The target is a response regulator receiver domain protein from Bacteriovoracales.

Target sequence: MNILVVDDEKMITDALQLILKNSNNKDKITVSTNGEDAFRRMKETTYDIVVIDINMPEINGLTLVKKIRNEINYTPEILMISGNFTPENVQIASDFNIQYTLAKPFNAQKFLEKIETVKKHLSKVKRAS

The binder is a helical minibinder of 70 residues, which starts as: MSPKEIIYKILELAGFDFDVIRKHRKRIEKVSSKSDVAEAVREILKAEGASEDEVESMVEQAEELYDESQ

The site on the target centres on a helix bearing the hydrophobic Met11, Ile12, Ala15, Leu16, Leu18 and Ile19, along with Lys10 and Asp14. Just before it lie the acidic Asp7, Asp8 and Glu9, and beside it a loop of Lys104, Pro105, Phe106 and Asn107 leads to Ala108.

Every structure and every verdict on binding here comes from prediction, not measurement. The starting design has no reliably modelled position on the target. Each round modifies the best design so far, which we call the baseline.

In round 1, the binder is modified through alanine in place of Glu29, and its predicted affinity rises. The binder now settles on the target, with Ala29, in helix 2, just grazing target Met11. So light a contact explains little, though shedding a negative charge may help near an acidic site. We keep the replacement.

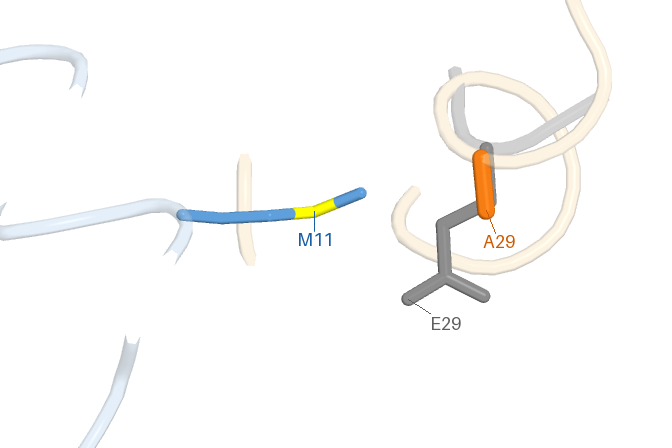
Alanine in place of Glu29 near target Met11, with the old side chain gray, the new one orange and the target blue. The close-ups each come from a single predicted structure, whose polar contacts are dashed; the text follows the consensus of the predictions, so the two can differ.

Round 2 puts glutamine in place of Glu12, in helix 1, and as I read the prediction, it is a large loss for binding. Glu12 rests against target Ala108, whereas the variant cannot be placed with confidence. The two side chains are similar in size, and that contact does not explain why the charge should matter. Glu12 stays.

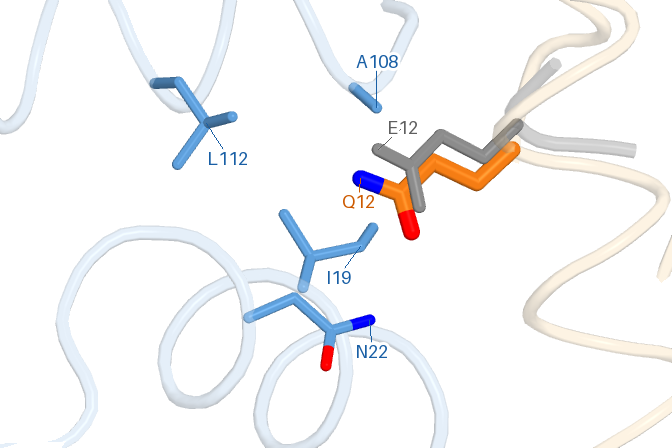
Glutamine in place of Glu12, with target Ile19, Asn22 and Ala108.

In round 3, isoleucine in place of Phe18, in helix 2, is likely an improvement. Both residues touch target Leu16, Phe106 and Asn107 and form a backbone hydrogen bond with Phe106. Isoleucine gives up target Ala15, Ile19 and Ala108 and reaches target Ile12.

The smaller side chain may let its neighbours settle differently. Binder Asp17 trades packing on target Phe106 for a hydrogen bond to its backbone, and binder Asp19 gains a salt bridge to target Lys104, although binder Arg22 loses its bridge to target Glu9. This becomes the baseline.

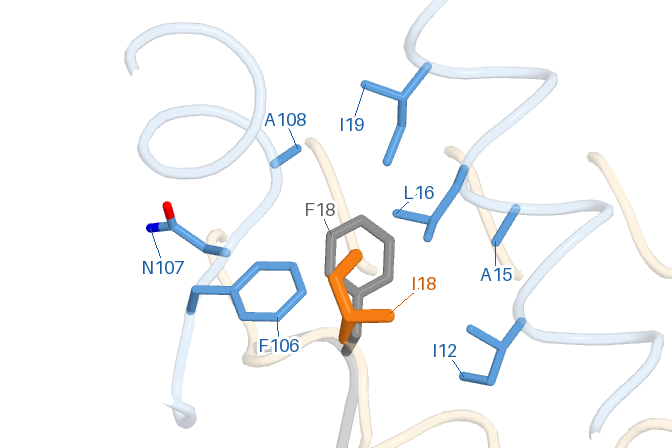
Isoleucine in place of Phe18, with target Ile12, Leu16, Phe106 and Asn107.

Round 4 gives the baseline threonine in place of Asp17 and methionine in place of Ile18, which shifts predicted binding very unfavorably. The old residues both hydrogen-bond to the backbone of target Phe106, and without them no dependable complex emerges. This round alone cannot apportion the blame, and neither replacement is kept.

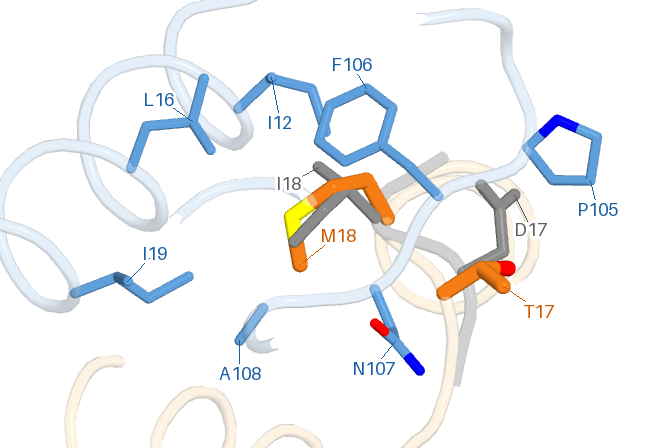
Threonine in place of Asp17 and methionine in place of Ile18, with target Leu16, Pro105 and Phe106.

In round 5, the only modification is methionine in place of Ile18, and predicted affinity falls steeply. Isoleucine's fit against target Ile12, Leu16 and Phe106 gives way to an uncertain placement. In this setting, then, methionine is enough to do the damage, perhaps because it is more flexible. The baseline stands.

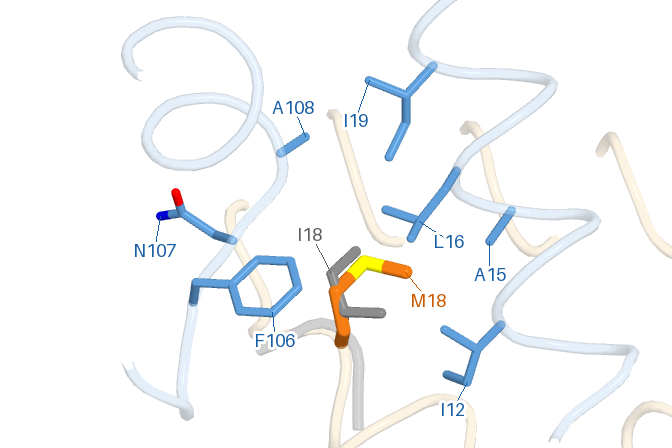
Methionine in place of Ile18, with target Ile12, Leu16 and Phe106.

Round 6 brings methionine in place of Glu5 and tyrosine in place of Glu12, which I read as a loss for predicted binding. Both helix 1 positions keep their contacts, and Met5 adds target Asp14 while Tyr12 adds target Ile19 and Asn22. However, binder Asp17 loses its hydrogen bond to target Phe106, and binder Ile18 leaves target Leu16. New packing on one side may come at the expense of the other. Both are dropped.

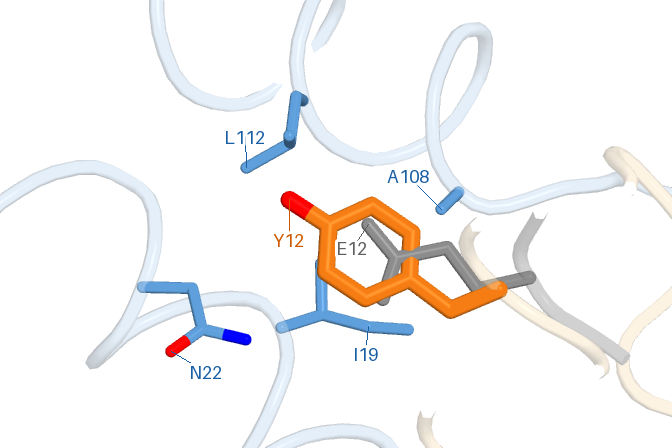
Tyrosine in place of Glu12, with target Ile19, Asn22 and Ala108.

In round 7, methionine in place of Lys9 is likely a setback. This helix 1 lysine has no lasting contact with the target, and methionine only brushes target Leu18 and Asn22. The contacts do not account for the decline, and Lys9 stays.

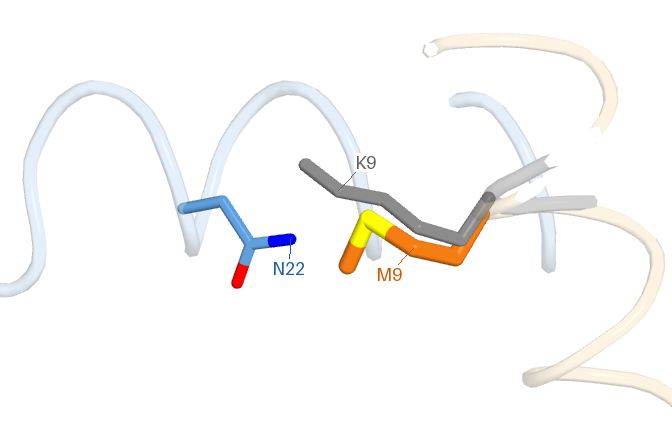
Methionine in place of Lys9, with target Asn22.

Round 8 combines asparagine in place of Glu5, leucine in place of Tyr8 and methionine in place of Ile18, and together they shift predicted binding very favorably. Asn5 keeps the contact with target Leu18. Leu8, in helix 1, covers target Met11 and Ala15 as tyrosine does and adds Asp14, while binder Lys4 now lies against target Met11 and Asp14, close to Lys10.

Met18 retains the backbone bond to target Phe106 but leaves target Ile12 and Leu16, and the polar links made by binder Asp17 and Asp19 disappear. Since methionine alone fares badly, I infer that the helix 1 replacements drive the gain or change how methionine fits. All three enter the baseline.

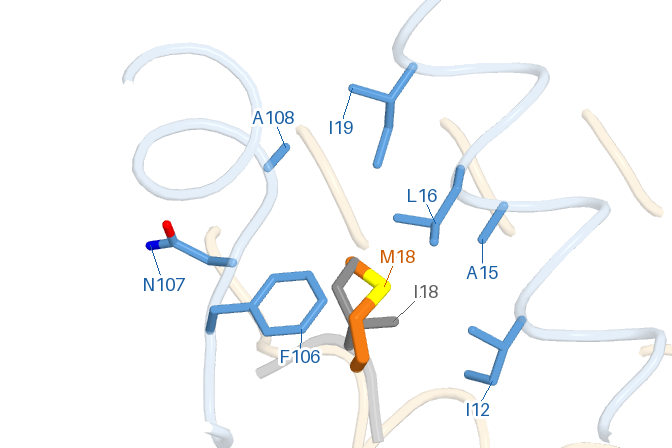
Methionine in place of Ile18, with target Ile12, Leu16, Phe106 and Asn107.

In round 9, the binder is modified through glycine in place of Lys4, arginine in place of Glu12 and tryptophan in place of Ile21, and its expected affinity falls sharply. In the baseline, Lys4 forms a salt bridge with target Asp14, and Ile21 sits against target Met11 and Ile12. The variant finds no convincing position. A lost bridge, a helix loosened by glycine or crowding by the larger residues could each contribute. None is kept.

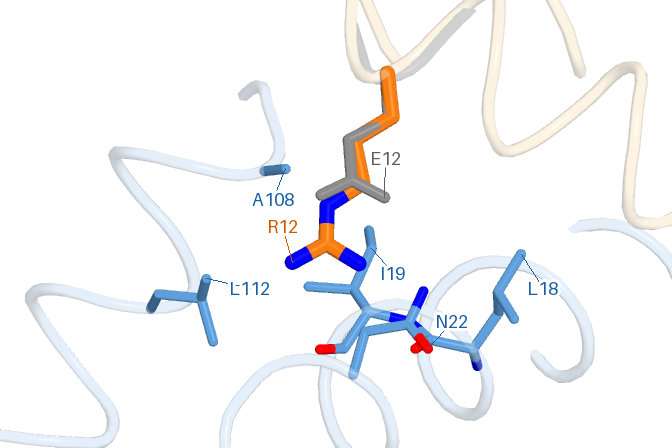
Arginine in place of Glu12, laid onto the earlier design's pose, with target Leu18, Ile19 and Ala108.

Round 10 puts alanine in place of Asp19, lysine in place of Arg22 and glutamate in place of Arg25, and I see a large predicted loss. Binder position 19 skims target Pro105 either way. Lys22 gives up arginine's packing on target Ile12 and pairs with target Glu9. At position 25, a salt bridge to that same Glu9 becomes a meeting of negative charges, a plausible cause that is not tested alone. The baseline stands.

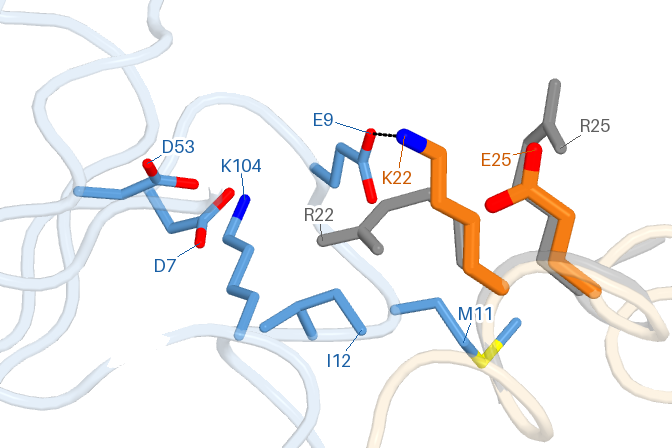
Lysine in place of Arg22 and glutamate in place of Arg25, with target Glu9, Met11 and Ile12.

In round 11, lysine in place of Gln61 is likely a wash. Neither residue makes sustained contact with the target from this position in helix 4, which fits the result. Gln61 stays.

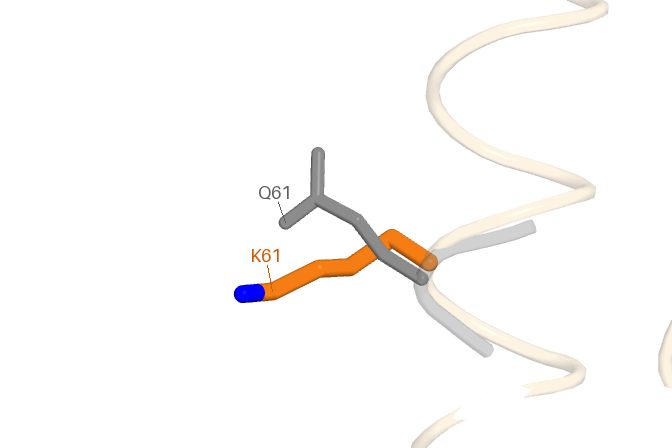
Lysine in place of Gln61, with no target residue near enough to draw.

In round 12, lysine in place of Leu8, set into the baseline, shifts modelled binding very unfavorably. Leucine lies across target Met11, Asp14 and Ala15, while the lysine variant has no trustworthy docking. Although Asp14 offers an opposite charge, burying lysine against the other two is probably costly. We keep leucine.

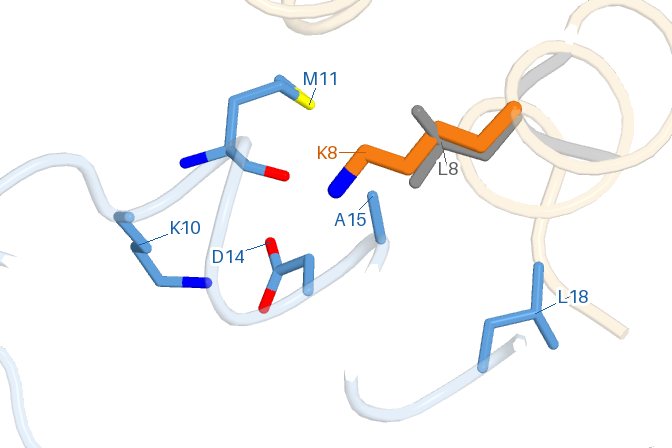
Lysine in place of Leu8, laid onto the earlier design's pose, with target Met11, Asp14 and Ala15.

Round 13 modifies the same position through tryptophan in place of Leu8, and computed affinity falls a long way. Again, the packing on target Met11 and Ala15 gives way to an unresolved complex. Tyrosine is accommodated here in earlier designs, so tryptophan's double ring may exceed the available room. Leu8 remains.

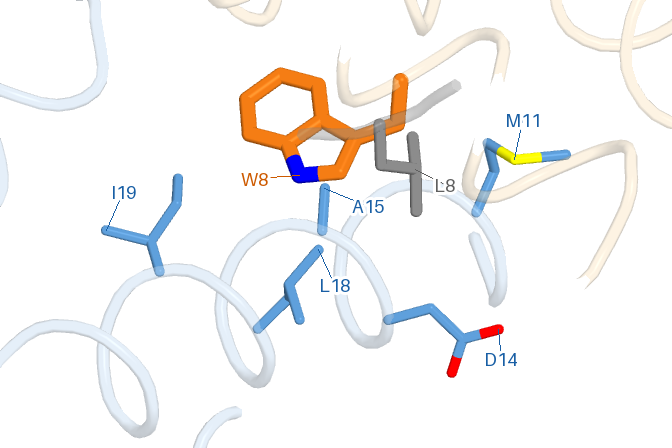
Tryptophan in place of Leu8, with target Met11, Asp14 and Ala15.

In round 14, I read tyrosine in place of Arg25 as a large loss for predicted binding. Arginine lies along target Glu9 and Met11 and forms a salt bridge with Glu9. With tyrosine, the binder's position becomes uncertain. Together with round 10, this suggests that the positive charge matters, and Arg25 stays.

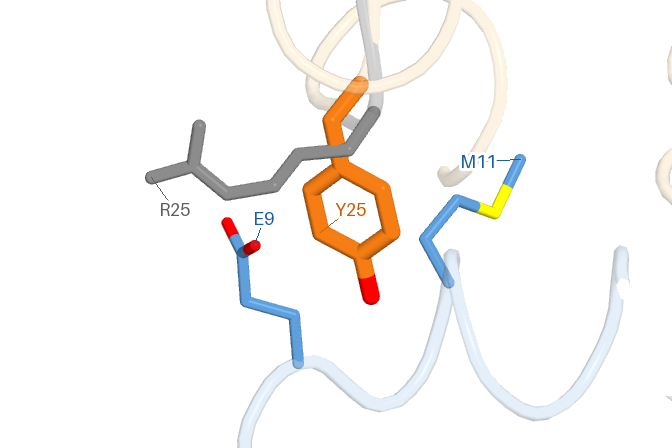
Tyrosine in place of Arg25, with target Glu9 and Met11.

In round 15, tryptophan in place of Met18 is likely a severe setback. Methionine nestles against target Phe106 and Asn107, but the variant yields no reliable arrangement. The bulky ring may keep the two backbones too far apart to hydrogen-bond. Met18 stays.

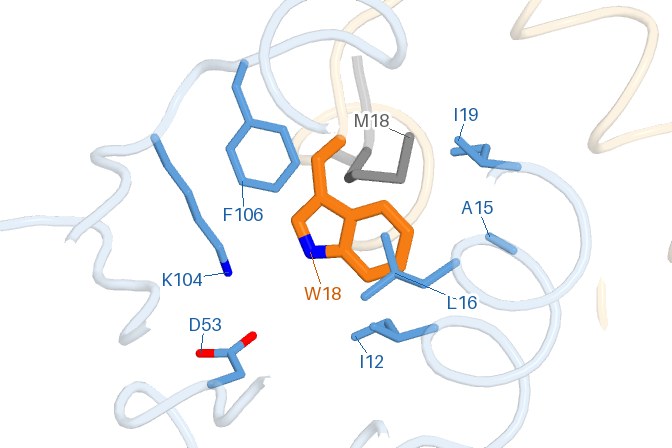
Tryptophan in place of Met18, with target Ile12, Leu16 and Phe106.

Round 16 gives the baseline tyrosine in place of Lys4, leucine in place of Met18 and leucine in place of Ile21, shifting predicted binding unfavorably. Binder Leu18 adds packing on target Ile12 and Leu16, and binder Leu21 keeps isoleucine's partners. Tyr4, however, offers target Asp14 a hydrogen bond instead of a salt bridge, and target Glu9 switches from binder Arg25 to Arg22. The altered charge pairing may outweigh the extra packing. All three are dropped.

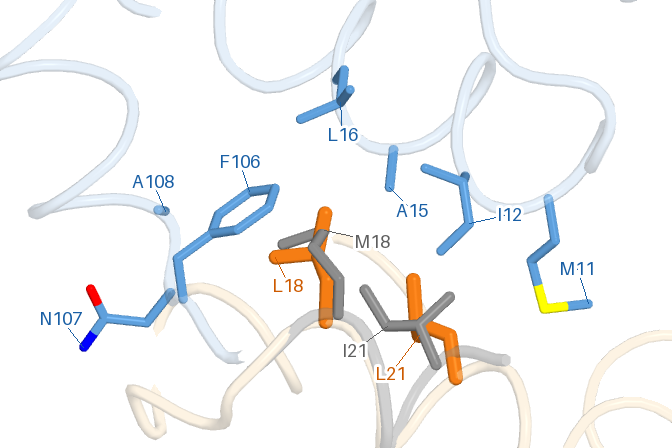
Leucine in place of both Met18 and Ile21, with target Met11, Ile12, Leu16 and Phe106.

In round 17, the binder is modified through aspartate in place of Arg22, and its predicted affinity drops heavily. Arginine leans on target Ile12, despite the like charge of target Lys104 nearby. Aspartate loses that packing and sits close to target Glu9, which probably repels it. Arg22 stays.

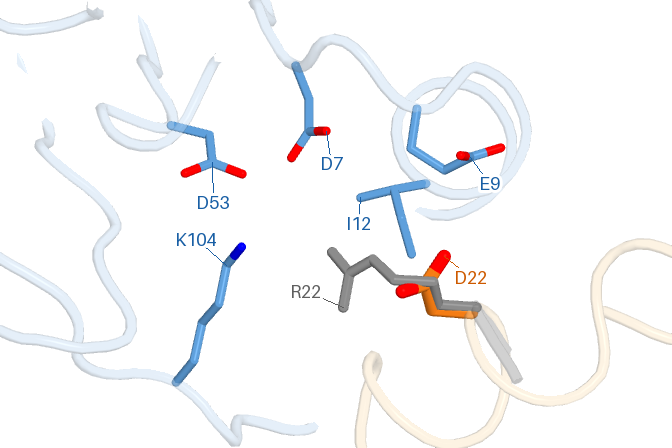
Aspartate in place of Arg22, with target Glu9, Ile12 and Lys104.

Round 18 pairs isoleucine in place of Glu12 with threonine in place of Asp17, and as I see it, this is a predicted gain. Binder position 12 moves from target Ala108 to target Leu18 and Ile19, natural partners for a hydrophobic side chain. Thr17, in the binder's loop, keeps aspartate's contacts with target Pro105 and Phe106.

Binder Met18 also reaches target Ile19, and binder Arg22 bridges to target Asp8, while binder Lys4, Asn5 and Met18 each lose some packing. The hydrophobic match may explain the gain, but neither replacement is tested alone. Both are kept.

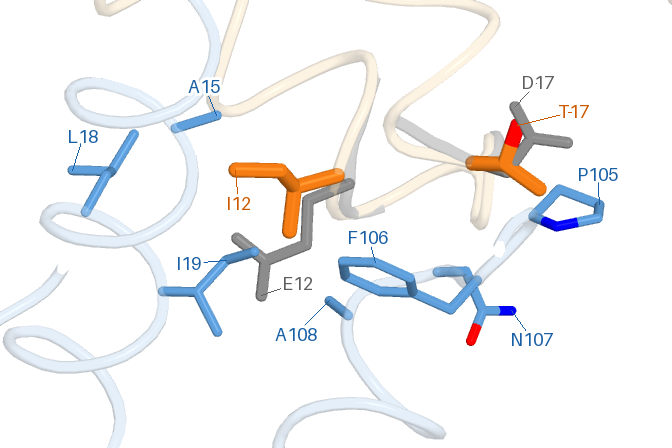
Isoleucine in place of Glu12 and threonine in place of Asp17, with target Leu18, Ile19, Pro105 and Phe106.

The round 18 design is the best overall, with a confidently modelled interface and far better predicted binding than the start. It carries the new residues Asn5, Leu8, Ile12, Thr17, Met18 and Ala29.

Final sequence: MSPKNIILKILILAGFTMDVIRKHRKRIAKVSSKSDVAEAVREILKAEGASEDEVESMVEQAEELYDESQ

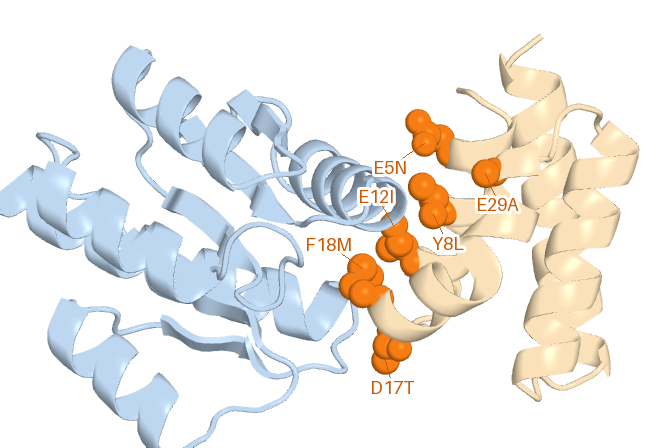
The whole final complex, with the target pale blue, the binder pale orange and side chains that differ from the start as orange spheres.

Against this target, the predictions favor a binder with medium-sized hydrophobic side chains along the target helix: Leu8 on target Met11 and Ala15, Ile12 on target Leu18 and Ile19, Ile21 on target Ile12, and Ile28 on target Met11. Binder Thr17 and Met18 hold the target loop, with position 18 hydrogen-bonding backbone to backbone with Phe106. Whether methionine suits that position appears to depend on the residues in helix 1.

Around this core, the predictions favor positive charges facing the target's acids: binder Lys4 for Asp14, Arg22 for Asp8 and Arg25 for Glu9. They disfavor tryptophan at binder positions 8 and 18, lysine at 8, an acid at 22, and giving up the arginine at 25.